# Nanobody substitutions against 7,8-dihydroneopterin aldolase

Target, 7,8-dihydroneopterin aldolase: MDKIYLNELVFYGYHGVLAEETKLGQTFRVSLILGLSTKKAGISDSVDDTVSYAEVYETVKEIVEGTPFKLIEALAEKIATEVLTGYPLLEEVTVKLIKPNPPIPGHYDSVAVEIERKRSDLNG

Starting nanobody (numbered sequentially, not by an antibody scheme): EVQLVESGGGLVQPGGSLTLSCAASGFTVSTSAMAWYRQAPGKKRELVAGITSRGRTNYMDSVKGRFTISRDNAKNSVYLQMNSLRAEDTAVYYCAAVGAGIDDDDDWGLYWGQGTLVTVSS

Backbone model:
Amino acid sequence: MDKIYLNELVFYGYHGVLAEETKLGQTFRVSLILGLSTKKAGISDSVDDTVSYAEVYETVKEIVEGTPFKLIEALAEKIATEVLTGYPLLEEVTVKLIKPNPPIPGHYDSVAVEIERKRSDLNG
Amino acid sequence: EVQLVESGGGLVQPGGSLTLSCAASGFTVSTSAMAWYRQAPGKKRELVAGITSRGRTNYMDSVKGRFTISRDNAKNSVYLQMNSLRAEDTAVYYCAAVGAGIDDDDDWGLYWGQGTLVTVSS
Repeated sequence: MDKIYLNELVFYGYHGVLAEETKLGQTFRVSLILGLSTKKAGISDSVDDTVSYAEVYETVKEIVEGTPFKLIEALAEKIATEVLTGYPLLEEVTVKLIKPNPPIPGHYDSVAVEIERKRSDLNG
Repeated sequence: EVQLVESGGGLVQPGGSLTLSCAASGFTVSTSAMAWYRQAPGKKRELVAGITSRGRTNYMDSVKGRFTISRDNAKNSVYLQMNSLRAEDTAVYYCAAVGAGIDDDDDWGLYWGQGTLVTVSS
């Protein structure tokens, strides 16, 4: 299975449960690994035979900059489901979502969630 | 509550055409990715066409050039125009939408309609 990487997309959002998060917002970093076959597009040189990473970027931007989620797990799930639903060529997607500088005490730089979803995970 | 109601299925001869409709309520169709799935007898449900929230359309290879997914925001509906139908296209067709997350009770997975049967037979 071939992969297309969208690395470290940065968006501003208001996700979280704490007032500092929902009122002030923060940057979120999103990385996606799109699992598909790229062979047909590599032979045809046609954008119609692949998944447009520019369109996926805009989809992710709208989700992260849109209605706030309480949990980064839920935000990541929404991203994965939207992308798999919108692009039949995708076999699977990995979404890594990083919340930098969470307002909780500790010795860490960020918290993150990483999920992997296959098309079969959506078929019920 | 989110509801998806499919219609337009029926019996059609090979080479014929049908238009499937999916009327949505409880959310706005332009705010999420939507798709048509199909399930043939004895097979797993498969995604055949998708439309992103931005309106980009994408298709599986087996239907590309024959099927067209479209969205009508004024009618809050999604359509599947199926042309050059083949016996292998016989299936129950389902409309699906990604959950909108309007409240805590909404699922973040797919919402499904009840399906509409398409039979391609001479």

All structures and changes in binding described here were predicted computationally, and none was checked by experiment.

## The CDR loops and their edges

The first variant carried p.Ile102Leu in the binder's CDR3, where isoleucine had made no consistent contact with the target. This was predicted to make it a looser binder than the parent (the best design so far, here the starting sequence). No reliable binding pose emerged, and the contacts did not explain why so mild a change mattered.

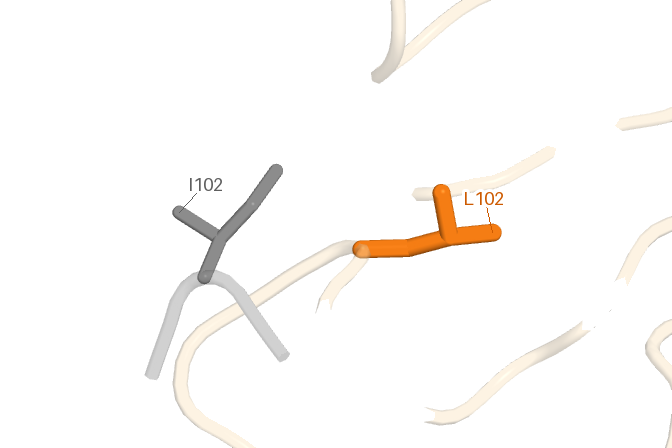
Binder p.Ile102Leu laid onto the parent's pose, with the old side chain gray and the new one orange; target residues, blue in these close-ups, are too distant to appear here. Here and below, any dashes link polar atoms that lie close in one sampled model; the discussion ignores those that don't recur across predictions.

The substitution p.Gly99Gln replaced a CDR3 glycine whose backbone hydrogen-bonded to target Lys78. The modelled complex was less stable, so the parent stayed. The variant could not be placed on the target with confidence, but a long side chain may have been hard to accommodate in this part of the loop.

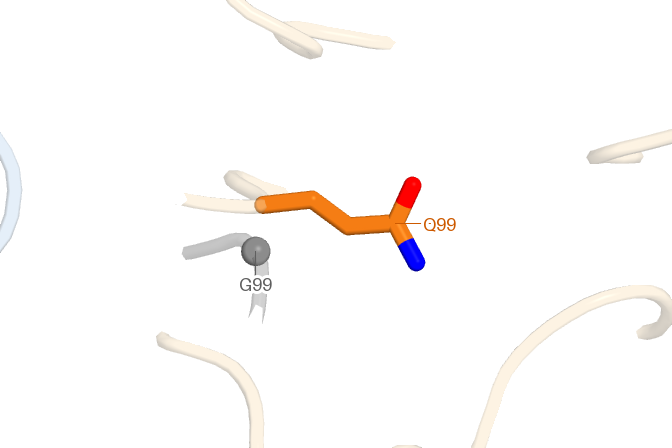
Binder p.Gly99Gln, with no target residue near enough to draw.

In CDR1, p.Thr31Leu changed a threonine that only grazed target Glu82. The variant was expected to bind less avidly and was dropped. Its pose was uncertain, and such a marginal contact offered little explanation.

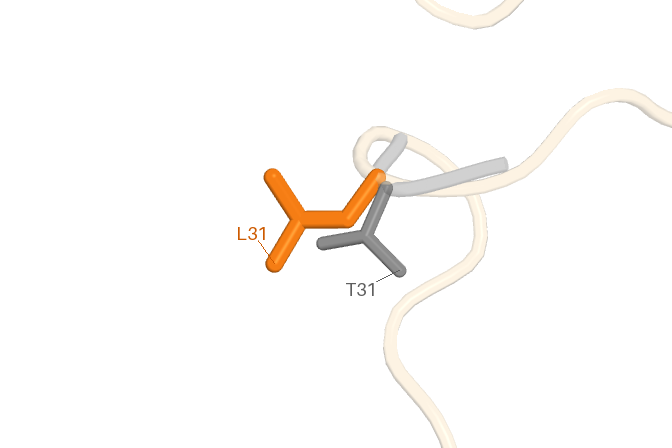
Binder p.Thr31Leu laid onto the parent's pose, with no target residue within drawing range.

Further along CDR1, p.Ala35Asn replaced an alanine in faint contact with target Thr85. This variant lost predicted affinity and was set aside. There was no dependable complex to inspect, though a larger, polar amide may have fitted poorly where a methyl group had sufficed.

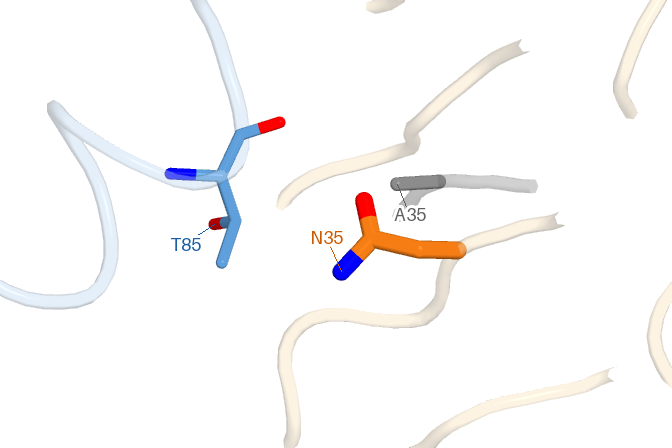
Binder p.Ala35Asn beside target Thr85.

The next variant combined p.Gly99Gln with p.Asp104Leu in CDR3. In the parent, the glycine backbone bonded to target Lys78 and the aspartate formed a salt bridge with target Lys70. The pair gave a looser predicted binder and was not kept. No clear pose resulted. Leucine cannot form a salt bridge, but since the glutamine had been unfavorable alone, the leucine's share was unknown.

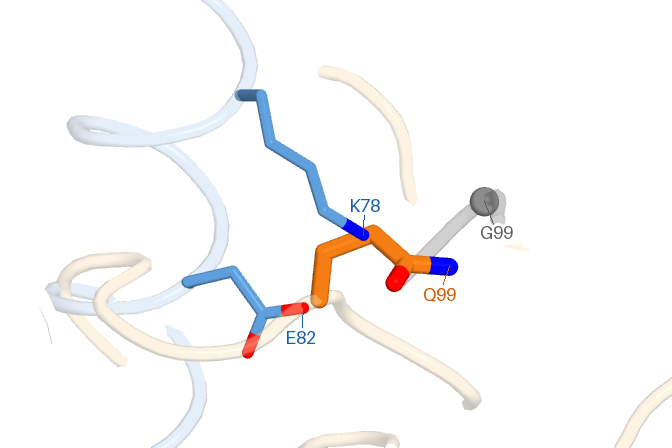
Binder p.Gly99Gln from the double variant, laid onto the parent's pose near target Lys78 and Glu82.

With p.Gly109Tyr, an aromatic ring went onto a CDR3 position that had just brushed target Thr81. The computed stability of the complex fell, and glycine stayed. The new geometry was unresolved; the ring may have crowded its neighbors, or the loop may have needed glycine's flexibility.

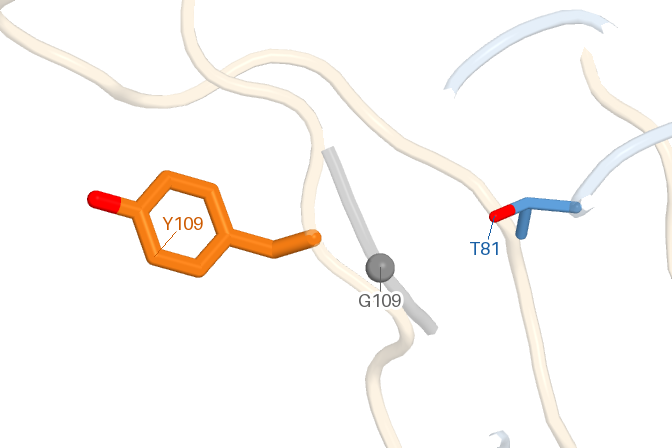
Binder p.Gly109Tyr next to target Thr81.

## CDR2 and the acidic helix

Two CDR2 substitutions, p.Arg54Lys and p.Tyr59Met, came together. The arginine had formed salt bridges with target Glu55 and Glu58 and lain against the latter, while the tyrosine had scarcely reached target Pro88 and Leu89. The variant was predicted to bind less avidly and was discarded. Without a trustworthy pose, this result alone could not apportion the loss.

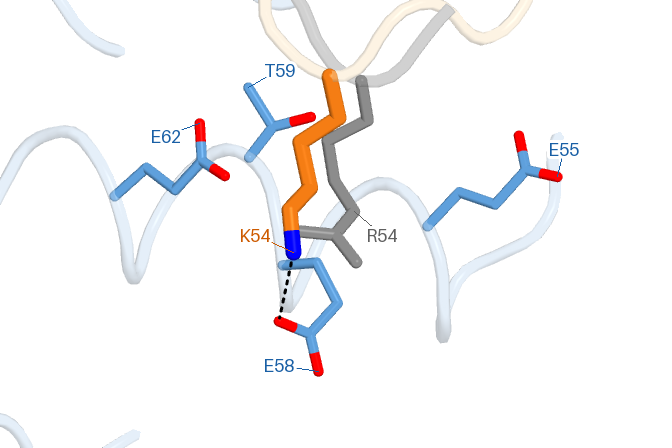
Binder p.Arg54Lys from the double variant, with target Glu55, Glu58, Thr59 and Glu62.

Then p.Arg54Lys was made alone, changing the same salt-bridging arginine while leaving binder Tyr59 intact. It too lost predicted affinity, so the starting design remained the parent. Again the pose was unclear. Positive charge alone was apparently insufficient, perhaps because arginine's broad guanidinium group spans neighboring carboxylates better than lysine's single amine.

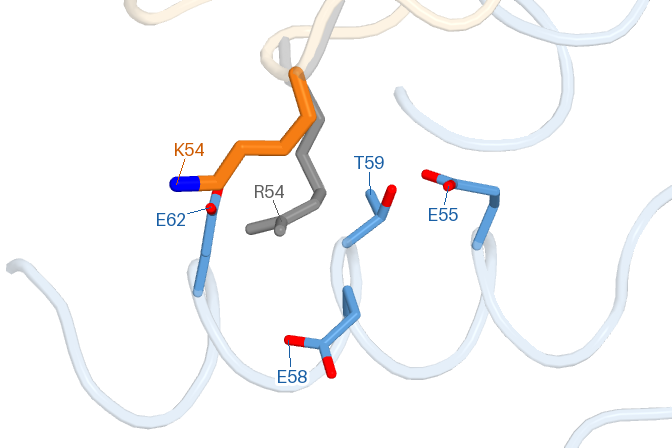
Binder p.Arg54Lys alone, laid onto the parent's pose by target Glu55, Glu58, Thr59 and Glu62.

## CDR1, CDR3 and the helix around target Glu82

In CDR1, p.Ala33Thr replaced an alanine that sat against target Glu82 and Thr85 and hydrogen-bonded to Glu82 through its backbone. This made a far tighter predicted binder, which became the new parent.

The threonine hydrogen-bonded to target Glu82 and still rested on Thr85. Elsewhere, binder Trp108 gained packing against target Glu77 and Thr81. Threonine offers both a hydroxyl and a methyl group, which plausibly suited this partly polar helix face, and the tryptophan's gains suggested that CDR3 had also settled more closely onto it.

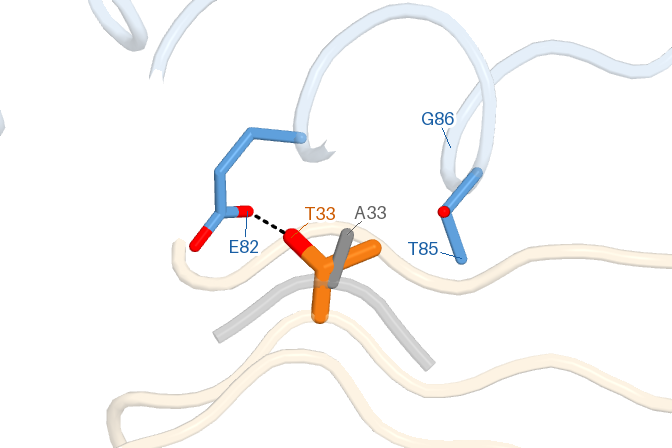
Binder p.Ala33Thr with target Glu82, Thr85 and Gly86.

On that background, p.Gly99Ala added a methyl group to the CDR3 glycine, which by now only skimmed target Lys78. The modelled complex was more stable, and the substitution was carried forward. The alanine made no persistent target contact, so direct interactions did not explain the gain. It may have restrained the loop without glutamine's bulk, although glutamine had been tested on a different parent.

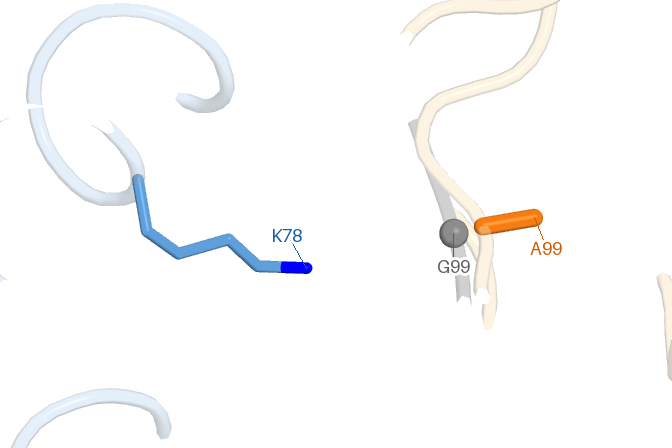
Binder p.Gly99Ala near target Lys78.

Next, p.Trp108Glu exchanged the CDR3 tryptophan that lay across target Phe69, Glu77, Lys78 and Thr81. The variant was expected to bind far less avidly and was rejected. The glutamate found no lasting partner, and binder Thr52 also lost its packing on target Gly86. Removing the indole probably uncovered a broad patch between loop and helix, and a negative charge near target Glu77 may have added to the cost.

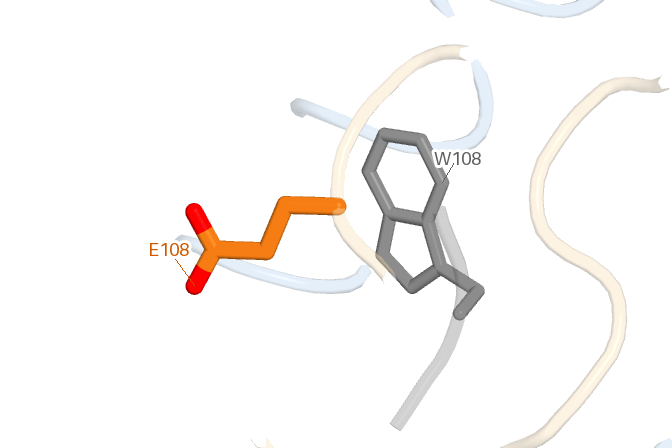
Binder p.Trp108Glu, with the parent laid onto the variant's pose and no target residue close enough to show.

Also in CDR3, p.Asp106Tyr changed an aspartate with no regular partner on the target. The variant roughly kept its predicted affinity, and the parent was retained. The tyrosine did pack against target Thr67, but this contact was perhaps too peripheral or exposed to contribute much.

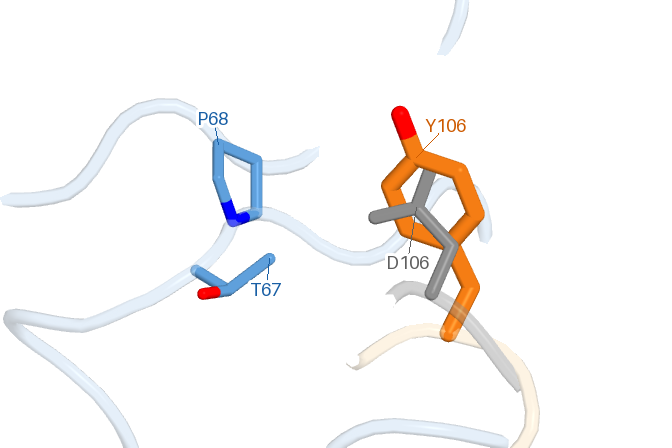
Binder p.Asp106Tyr with target Thr67 and Pro68.

## Around target Gly86 and Thr81

The CDR2 substitutions p.Gly50Ser and p.Arg56Phe were introduced together. The glycine had made only glancing contact with target Thr85, Gly86 and Pro88, and the arginine had leaned on target Glu55. The result was a tighter binder by prediction, and it became the parent.

The serine hydrogen-bonded to the backbone of target Thr85 and packed against Gly86, while the phenylalanine lay on target Glu55 and Glu58. Meanwhile, binder Arg54 lost its salt bridge to target Glu55 and its packing on Glu58, and binder Lys64 lost its salt bridge to target Asp49. A hydrogen bond at the helix end and a ring over the glutamates' aliphatic stems may have outweighed those ion pairs, but neither substitution was tested alone.

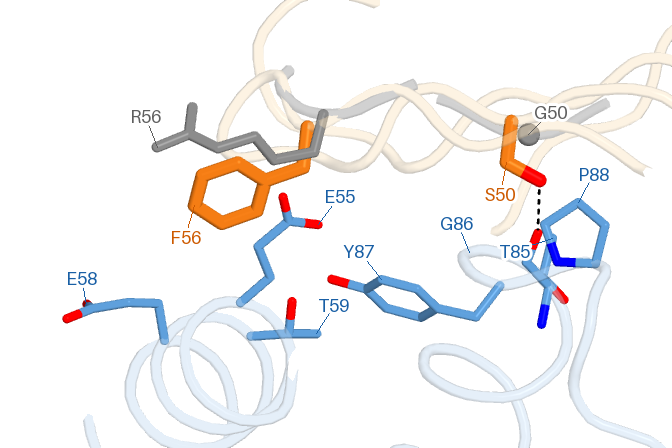
Binder p.Gly50Ser and p.Arg56Phe among target Glu55, Glu58, Thr59, Thr85, Gly86, Tyr87 and Pro88.

Nearby in CDR2, p.Asn58Glu replaced an asparagine that hydrogen-bonded to the backbone of target Gly86 and nestled against Tyr87 and Pro88. The complex was computed to be less stable, so asparagine stayed. Glutamate preserved the packing but lost the hydrogen bond and came close to target Glu55. The likely causes were charge repulsion and a carboxylate's inability to donate a hydrogen bond.

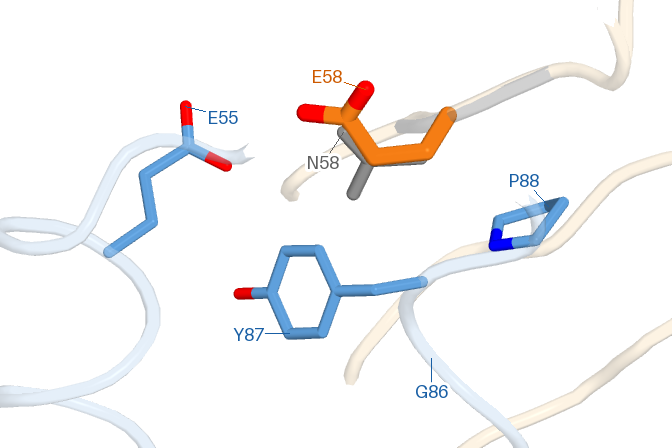
Binder p.Asn58Glu with target Glu55, Gly86, Tyr87 and Pro88.

Back in CDR3, p.Trp108Asn put a small neutral amide in place of the ring covering target Phe69, Glu77, Lys78 and Thr81. The variant was predicted to bind less avidly and was not adopted. The asparagine only brushed target Thr81, Asp121, Leu122 and Gly124. Binder Ser50 gained a hydrogen bond to the backbone of target Gly86, but binder Leu47 and Val98 lost their packing on target Arg119 and Lys78, respectively. Since a neutral replacement also fared worse, the indole's large surface probably mattered in itself.

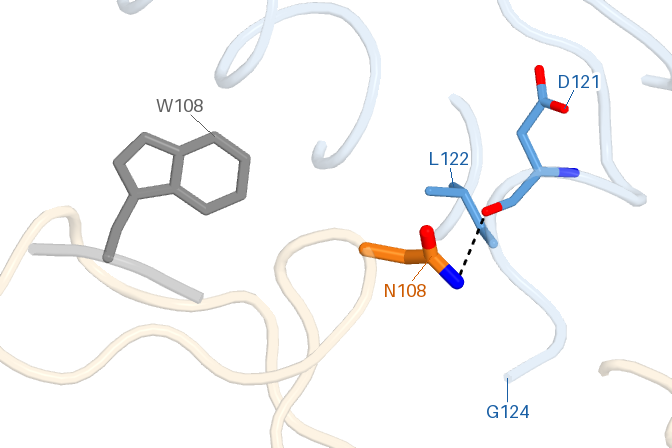
Binder p.Trp108Asn, with the parent laid onto the variant's pose, near target Asp121, Leu122 and Gly124.

## The interface as a whole

The best design carried p.Ala33Thr, p.Gly50Ser, p.Arg56Phe and p.Gly99Ala. It was predicted to bind far better than the start, and its interface was modelled with confidence.

Its sequence: EVQLVESGGGLVQPGGSLTLSCAASGFTVSTSTMAWYRQAPGKKRELVASITSRGFTNYMDSVKGRFTISRDNAKNSVYLQMNSLRAEDTAVYYCAAVAAGIDDDDDWGLYWGQGTLVTVSS

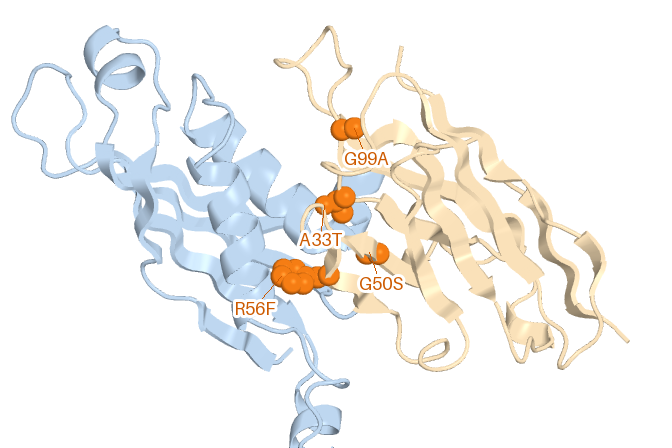
The whole final complex, with the target pale blue, the binder pale orange and the side chains that differ from the start as orange spheres.

On the target helix from Glu77 to Gly86, the predictions favored broad packing supported by small hydroxyl-bearing residues. Binder Trp108 and Val98 supplied the packing, Thr33 bonded to target Glu82, and Ser50 reached the backbone at the helix end. Beside it, binder position 58 favored asparagine's neutral amide, and in CDR3, position 99 favored alanine.

On the acidic helix, arginine was preferred to lysine at binder position 54, yet phenylalanine served well at 56 when paired with Ser50, so not every residue facing a glutamate needed a positive charge. Binder Ser53 bonded to target Glu62, and binder Leu47, Thr52, Asp61, Lys64 and Leu110 completed the footprint, though these, like Val98, were never varied.

The predictions argued against trading binder Trp108 for a smaller polar residue, placing an acid at 58, or introducing the larger side chains tried at 35, 99 (glutamine) and 109. Overall, they favored keeping the aromatic anchor and making small, well-fitted additions along the helix it covers.